# Design review: a 63-residue minibinder against *Bartonella* RNA 2',3'-cyclic phosphodiesterase

The target is RNA 2',3'-cyclic phosphodiesterase from *Bartonella*; the sequence used may be one domain of it.

Target sequence: MLRLFSAIQIPQRTTEELISLQNGLPKAQWINPKNFHVTLSFFGEVEDSIADELIHAFNTIKCPPFALHPVNFKILGSATAPHSLVVRIEPCEILSSLHEKIQRIRSYLGLTPDETLFTPHITLARLLDVKPEDLSLYLSSRSSLSLAPFEVDRFVLLLSENPSSDALYVVKGSWPLQA

Starting binder sequence: GDDDDDDDDDDEDDFVEAIQTFGRLLKGGDPKAIMDYFQKVRNSPKYSPLTIFTLLFLLAKQQ

Backbone model:
């Protein structure tokens, strides 16, 4: 069983901008910057044969290169039990189309449907031990967030074997975007 | 990664923006601007009670 997801990896310049936000929040579990990504689809634990079928099917995806714009903080989870501090990605039709193409492959392979709303973001921290007061102060002191857009020229399939560790995701495949 | 794509996005966007706006106003130090914004949030149905409570906390923390 392999725990897999498809994603866009974050280029170095944007990673450096995001690192500058990874402070000033007591007990935040900051994401290792080498693991920053935008999730396209989470497949969960799949057999090796399904992983091979995903890799083969992803060769058929046609999608032009595009730019993404990280825009502001967002808090994921419930209002009373927030679990993640993220930066949301400005809506982008090409990104949504890529997500949809991957979701069609998911359906073709008989994997469990994912009917959640696609809300692209980059996770900065897990918040499980963070006090609500400290989160409020963090957000209030960062009243304006300005990040540069970044170019996307490929997507990847990542293996995550230990979600609670700083271990790097393993790239199982990479696909360039072409018009 | 256990990425949590299944989220409530309405209240969370308004929550963050309200906190950031109020933070700017508090730093600016204009009592009328601060109070006018607080009343706007309190009187609008788009903001949750948690948002209102959080602004009160931020106001009290300032002094």
């Amino acid at each position: 069983m392999l725990r897999l997801f498809s994603a866009i990896q974050i280029p170095q310049r944007t990673t450096e901008e995001l690192i500058s936000l990874q402070n000033g929040l007591p007990k935040a579990q900051w994401i290792n910057p080498k693991n920053f990504h935008v999730t396209l689809s989470f497949f969960g634990e799949v057999e090796d044969s399904i992983a091979d079928e995903l890799i083969h099917a992803f060769n058929t995806i046609k999608c032009p290169p595009f730019a993404l714009h990280p825009v502001n903080f967002k808090i994921l989870g419930s209002a009373t039990a927030p679990h993640s501090l993220v930066v949301r990605i400005e809506p982008c039709e090409i990104l949504s189309s890529l997500h949809e193409k991957i979701q069609r492959i998911r359906s073709y392979l008989g994997l469990t449907p994912d009917e959640t709303l696609f809300t692209p973001h980059i996770t900065l921290a897990r918040l499980l031990d963070v006090k609500p007061e400290d989160l409020s102060l963090y957000l209030s002191s960062r009243s304006s967030l300005s990040l540069a857009p970044f170019e996307v020229d490929r997507f990847v399939l990542l293996l995550s074997e230990n979600p609670s560790s700083d271990a790097l995701y393993v790239v199982k495949g990479s696909w360039p975007l072409q018009a | 990664g256990d990425d949590d794509d299944d989220d409530d996005d309405d209240d969370e966007d308004d929550f963050v923006e309200a906190i950031q706006t109020f933070g700017r106003l508090l730093k600016g130090g204009d009592p009328k601007a601060i109070m006018d914004y607080f009343q706007k949030v309190r009187n609008s149905p788009k903001y949750s009670p948690l948002t209102i409570f959080t602004l009160l906390f931020l106001l009290a923390k300032q002094q």

The starting binder was modelled with two of its helices against the target. Helix 1 lay near the target's strand residues Asn72 to Lys74 and its loop residues Arg142 and Ser143. There the binder's Gln20 hydrogen-bonded through its side chain to target Asn72 and to the backbone of Arg142, Arg24 did the same to the backbone of Ser143, and Asp13 formed a salt bridge with Lys74. Val16 and Ile19 added nonpolar contact around Leu139. Helix 3 lay along a target helix, with Phe57 against Glu133 and Leu137, Leu58 against Ser136 and Ser140, and Lys61 against Leu137, while Leu50 met Ala79 in a nearby loop. Ahead of helix 1 ran a very acidic tail, in which Asp4 formed a salt bridge with Arg126 and the backbone of Asp9 hydrogen-bonded to Lys74.

Structures and outcomes alike were computed from models and interface scores, not measured by experiment, so whether any of these designs binds is unknown. Each variant below was compared with the best design up to that point, called the reference.

## 1. D7E

D7E: no change in predicted binding. Position 7 sits in the binder's acidic tail, where Asp7 had no lasting contact with the target, and Glu7 found none either. Both side chains are negatively charged and differ only by a little length, so a neutral result is what one would expect from a residue facing mostly solvent. The starting design remained the reference.

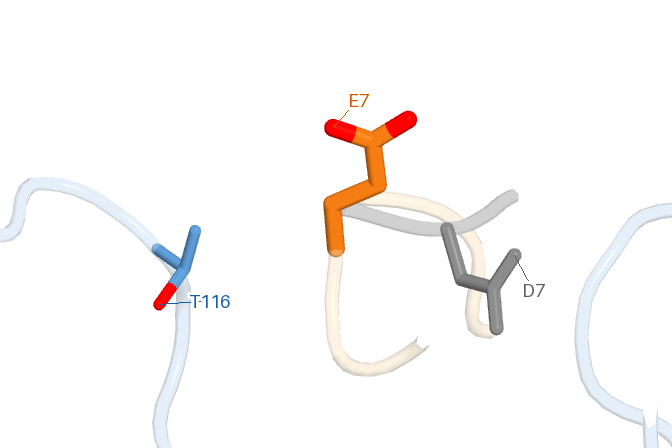
D7E in close-up, with the old side chain in gray, the new one in orange and the target's Thr116 in blue; the old binder is laid onto the new pose. Here and below, any dashes link polar atoms that lie close in one sampled model; the text counts only contacts that most of the models share.

## 2. R24M

Judged against the reference, R24M was predicted to confer no change in binding to the target. Arg24, on helix 1, had rested against the target's Ser143 and hydrogen-bonded through its side chain to that residue's backbone. Met24 cannot make that bond, but it kept the contact with Ser143. Perhaps the retained contact made up for the lost bond, since methionine is also long and flexible. The reference did not change.

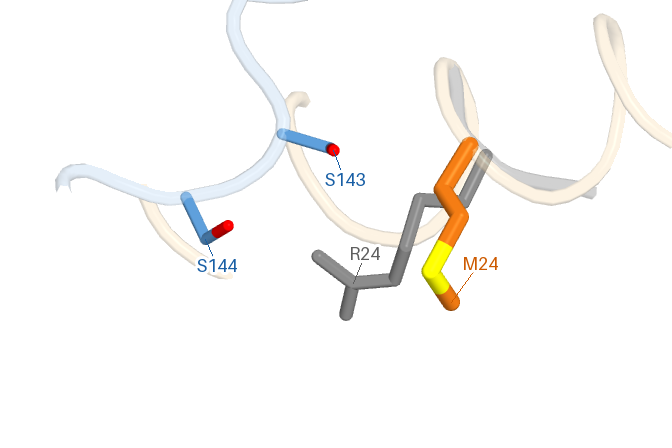
R24M in close-up, beside the target's Ser143 and Ser144.

## 3. G23A

The predicted binding outcome for G23A, with the reference as the point of comparison, was a loss. Gly23, on helix 1, had only grazed the target's Ser140, and Ala23 pressed against it more fully. Elsewhere the binder's Glu12 gained contact with Ile75, Asp13 with Lys74 and Phe15 with Leu139, while Leu50 lost Ala79. On balance the variant made more contacts, so the contacts do not explain the result. One possibility is that even a methyl group was too bulky this close to the target. Gly23 was kept.

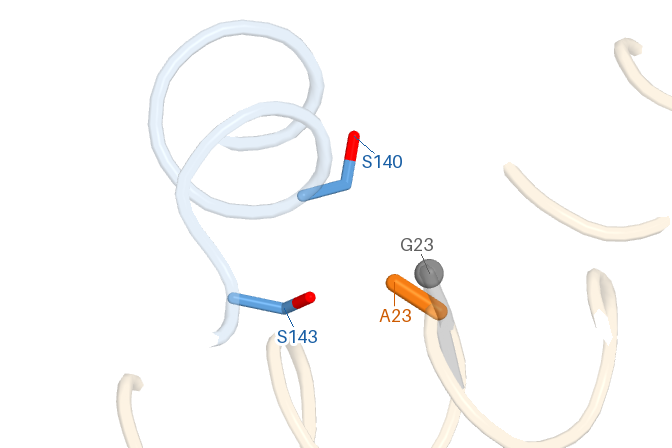
G23A in close-up, beside the target's Ser140 and Ser143.

## 4. F15Y

F15Y: a better binder, by prediction. Phe15, on helix 1, had made slight contact with the target's Leu139. Tyr15 kept that contact and added an equally light one with Ser136, and the neighboring Ile19 also came to rest on Ser136. Tyrosine keeps the aromatic ring and adds a hydroxyl, which may suit a spot where a leucine and a serine lie side by side, although no hydrogen bond was seen there. F15Y was carried forward, and the design containing it became the reference.

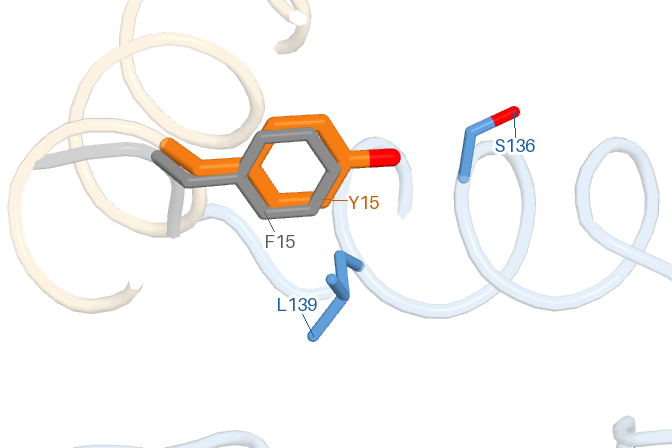
F15Y in close-up, beside the target's Ser136 and Leu139.

## 5. G1S

Judged against the reference, G1S was predicted to confer no change in binding to the target. Residue 1 is the very start of the binder's loose tail. Neither Gly1 nor Ser1 held any lasting contact with the target, so a small polar side chain there probably had nothing to act on. The reference, with Tyr15, stayed in place.

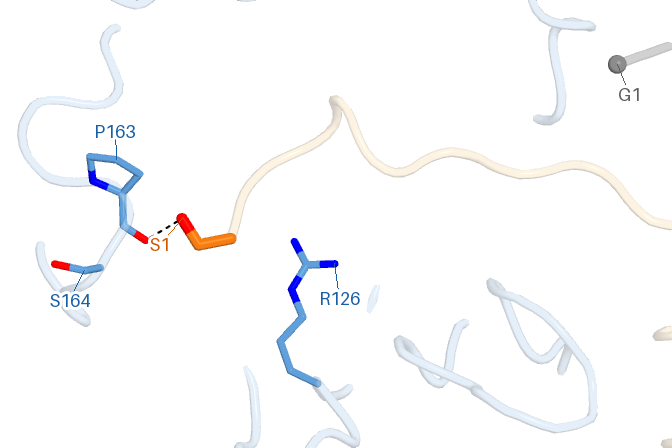
G1S in close-up, with the target's Arg126, Pro163 and Ser164, and the old binder laid onto the new pose.

## 6. F57L

The predicted binding outcome for F57L, with the reference as the point of comparison, was a large loss. Phe57, on helix 3, had lain against the target's Glu133 and Leu137. Leu57 kept no lasting contact with either, and the whole binder settled differently: Ile19 lost Ser136, and Asp13 formed a salt bridge with the target's Arg88. Leucine is still nonpolar but smaller and not aromatic, so it probably could not cover the surface that the phenylalanine ring had covered. The new salt bridge did not make up for this, and Phe57 was kept.

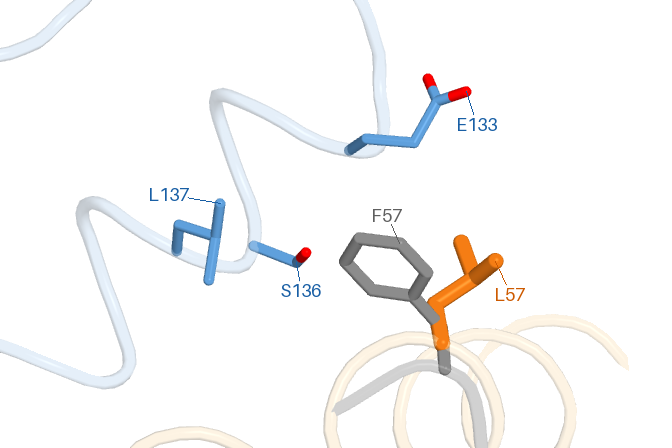
F57L in close-up, beside the target's Glu133, Ser136 and Leu137.

## 7. L58K

L58K: a much worse binder, by prediction. Leu58, next to Phe57 on helix 3, had been in contact with the target's Ser136, Leu137 and Ser140. With Lys58 the model gave no placement firm enough to trust, so the new contacts cannot be read. The likely problem is a positive charge where a nonpolar side chain had met Leu137. The reference was unchanged.

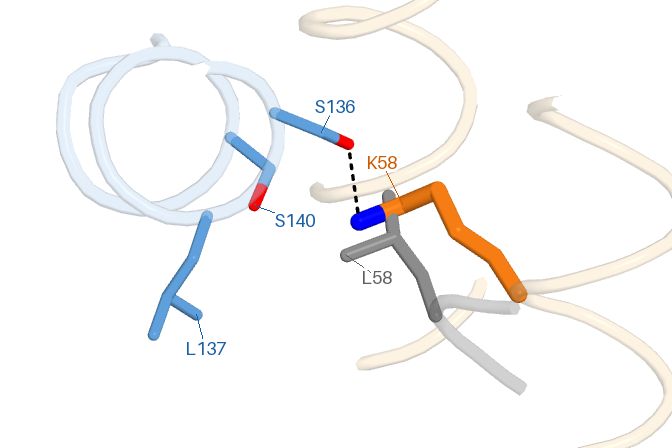
L58K in close-up, beside the target's Ser136, Leu137 and Ser140.

## 8. Y15M

Judged against the reference, Y15M was predicted to confer diminished binding to the target. This variant returned to position 15, where Tyr15 lightly touched the target's Ser136 and Leu139. Met15 held neither, and the binder moved in its modelled position, bringing Glu12 against Ser78. Methionine is nonpolar and of fair size but has no ring, so the position seems to favor an aromatic side chain. Tyr15 remained in the reference.

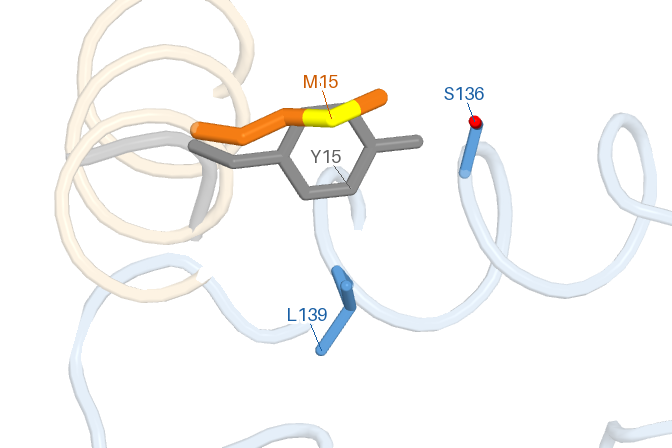
Y15M in close-up, beside the target's Ser136 and Leu139.

## 9. E17Q

The predicted binding outcome for E17Q, with the reference as the point of comparison, was a wash. Glu17, on helix 1, made only glancing contact with the target's Asn72, and Gln17 did the same. The change removed a negative charge while nearly keeping the size, and the charge probably mattered little at so slight a contact. The reference stayed as it was.

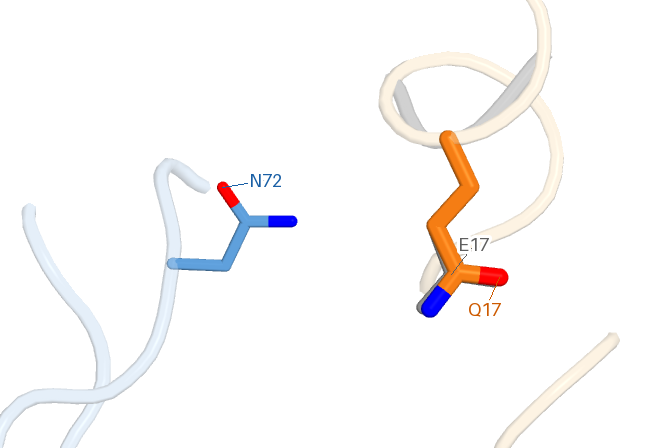
E17Q in close-up, beside the target's Asn72.

## 10. E12A + Q20N

E12A + Q20N: a much worse binder, by prediction. Both positions are on helix 1. In the reference, Glu12 touched the target's Ala79 and hydrogen-bonded through its side chain to that residue's backbone; Ala12 met Ser78 instead. Gln20 had hydrogen bonds to Asn72 and to the backbone of Arg142, as well as contact with Ser143, and Asn20 kept only the last. The binder also shifted, bringing Asp3 into a salt bridge with Arg126, Tyr15 against Ala79 and Val16 against Ile75. Asparagine has the same amide as glutamine on a shorter side chain, which may explain the lost bonds, but the pair was tested together and the loss cannot be assigned to either change. Neither was carried forward.

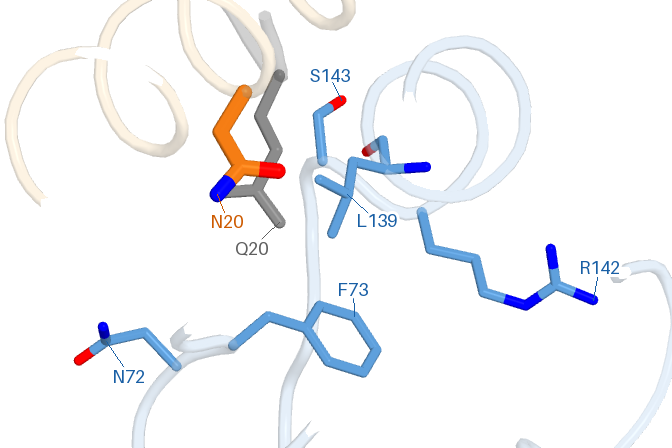
Q20N in close-up, beside the target's Asn72, Phe73, Leu139, Arg142 and Ser143.

## 11. Q20K

Judged against the reference, Q20K was predicted to confer greatly diminished binding to the target. Here position 20 changed alone. Gln20's two hydrogen bonds and its contact with Ser143 were replaced by a model too uncertain to show what Lys20 touched. Lysine lacks the neutral amide and brings a positive charge, which probably suits this polar spot near Arg142 poorly. Gln20 was kept.

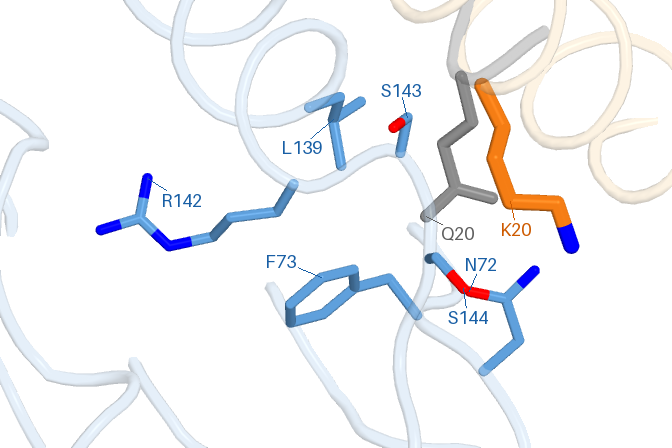
Q20K in close-up, laid onto the earlier design's pose, with the target's Asn72, Phe73, Leu139, Arg142, Ser143 and Ser144.

## 12. Q20R

The predicted binding outcome for Q20R, with the reference as the point of comparison, was a large loss. Arg20 stood in for the same Gln20, with its bonds to Asn72 and the Arg142 backbone, and again no dependable placement emerged. Arginine can form several hydrogen bonds, so bonding capacity alone does not seem to be enough; its bulk and positive charge are the likely drawbacks. The reference kept its glutamine.

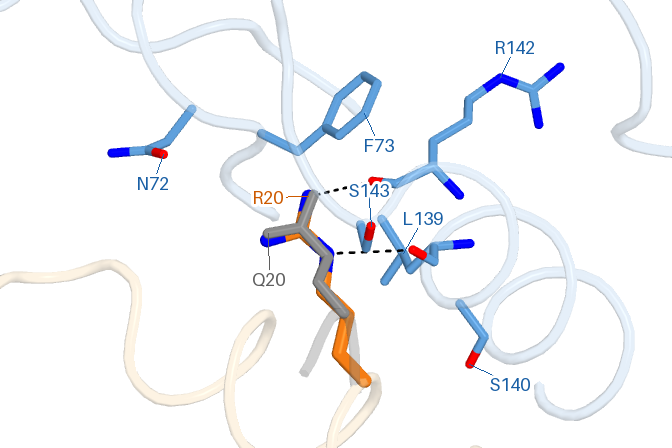
Q20R in close-up, beside the target's Asn72, Phe73, Leu139, Ser140, Arg142 and Ser143.

## 13. Q20A + L50I

Q20A + L50I: a much worse binder, by prediction. Gln20 made the helix 1 contacts already described, and Leu50, on helix 3, rested against the target's Ala79. The model placed neither Ala20 nor Ile50 reliably. Alanine's side chain cannot hydrogen-bond at all, whereas isoleucine is as nonpolar as leucine and differs mainly in shape. That makes Q20A the likelier source of the loss, but the two were not separated. Both changes were dropped.

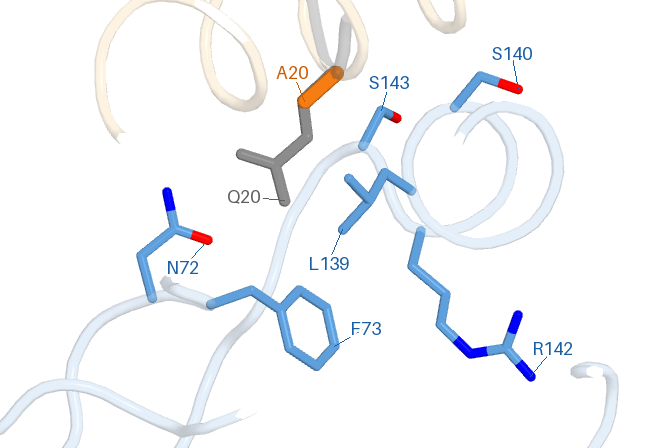
Q20A in close-up, laid onto the earlier design's pose, with the target's Asn72, Phe73, Leu139, Ser140, Arg142 and Ser143.

## 14. T54S

Judged against the reference, T54S was predicted to confer improved binding to the target. Thr54, on helix 3, had brushed the target's Ser136, and Ser54 did no more. The differences lay elsewhere, as the binder shifted: Tyr15 gained firmer contact with Leu139, Val16 exchanged Leu139 for Lys74, and Leu50 exchanged Ala79 for Pro132. Serine is threonine without a methyl group, and the smaller side chain may have let the binder settle differently, though the contacts do not prove it. T54S was carried forward, joining F15Y in the reference.

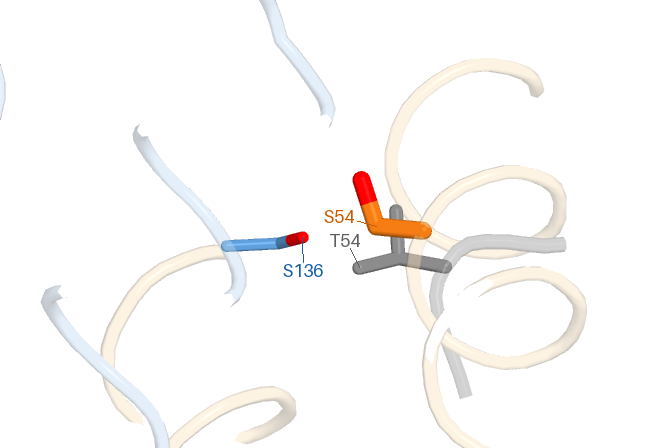
T54S in close-up, beside the target's Ser136.

## 15. D5T + E12A

The predicted binding outcome for D5T + E12A, with the reference as the point of comparison, was a gain. Asp5, in the tail, had no lasting contact, while Thr5 lightly touched the target's Leu76. Glu12, which in this reference only skimmed Ile75 and Gly77, became Ala12, resting against Ile75 and Ser78. Tyr15 gained Ala79, and Leu50 gained Ala79 and Thr80, while Val16 lost Phe73 and Lys74. Both changes removed a negative charge, and a small nonpolar residue plausibly suits the surface by Ile75 better than glutamate, but the gain belongs to the pair. Both were carried forward.

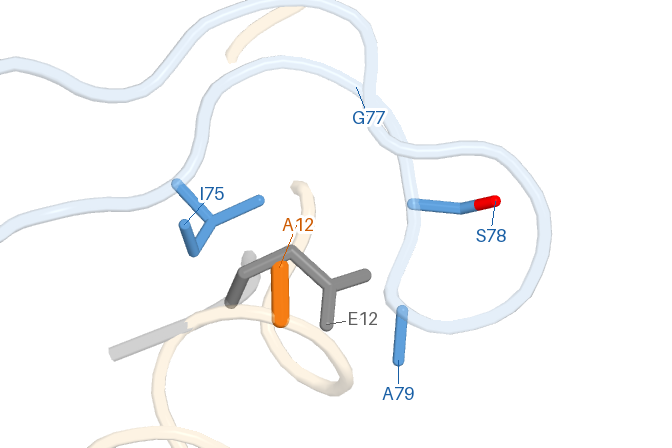
E12A in close-up, beside the target's Ile75, Gly77, Ser78 and Ala79.

## The final design

The overall best was the design with F15Y, T54S, D5T and E12A, predicted to be far better than the starting binder.

Final binder sequence: GDDDTDDDDDDADDYVEAIQTFGRLLKGGDPKAIMDYFQKVRNSPKYSPLTIFSLLFLLAKQQ

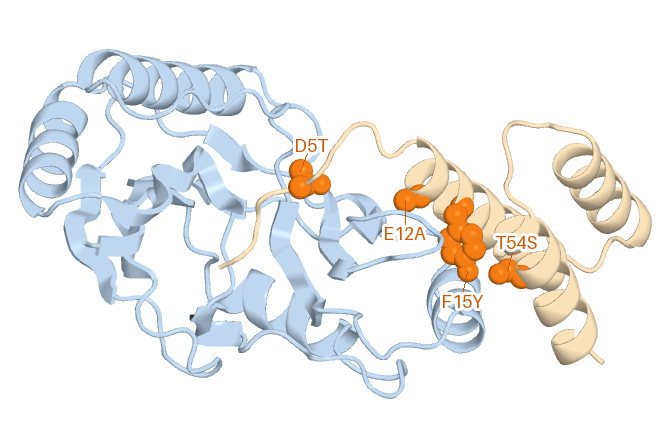
The whole final complex, with the target in pale blue, the binder in pale orange and the side chains that differ from the start shown as orange spheres.

## What this target wants from a binder

The predictions favored a nonpolar face on helix 3 set against the target's helix from Glu133 to Ser140. Position 57 needed a large aromatic side chain, since leucine was not enough. Position 58 held leucine, and a positive charge there was costly.

On helix 1, glutamine at position 20 was the clearest polar requirement. Lysine and arginine each failed alone, and asparagine and alanine failed in pairs, so a neutral amide at glutamine's length seems to be what suits Asn72 and the Arg142 backbone. Position 15 favored an aromatic side chain, with tyrosine ahead of phenylalanine and methionine behind tyrosine. Position 23 was best left as glycine.

Serine was favored over threonine at position 54, for reasons the contacts leave open. Alanine at position 12 was part of one failed pair and one successful pair, so it is promising beside Ile75 and Ser78 but unproven alone, as is threonine at position 5. Positions 1, 7, 17 and 24 tolerated the single changes tried. In the final model Asp13 still paired with Lys74, and Lys27 hydrogen-bonded to Ser143 and the Ser141 backbone; neither residue was varied, so keeping them is only a cautious default.

The main things to avoid were charge at positions 20 and 58, a smaller side chain at 57, and added bulk at 23.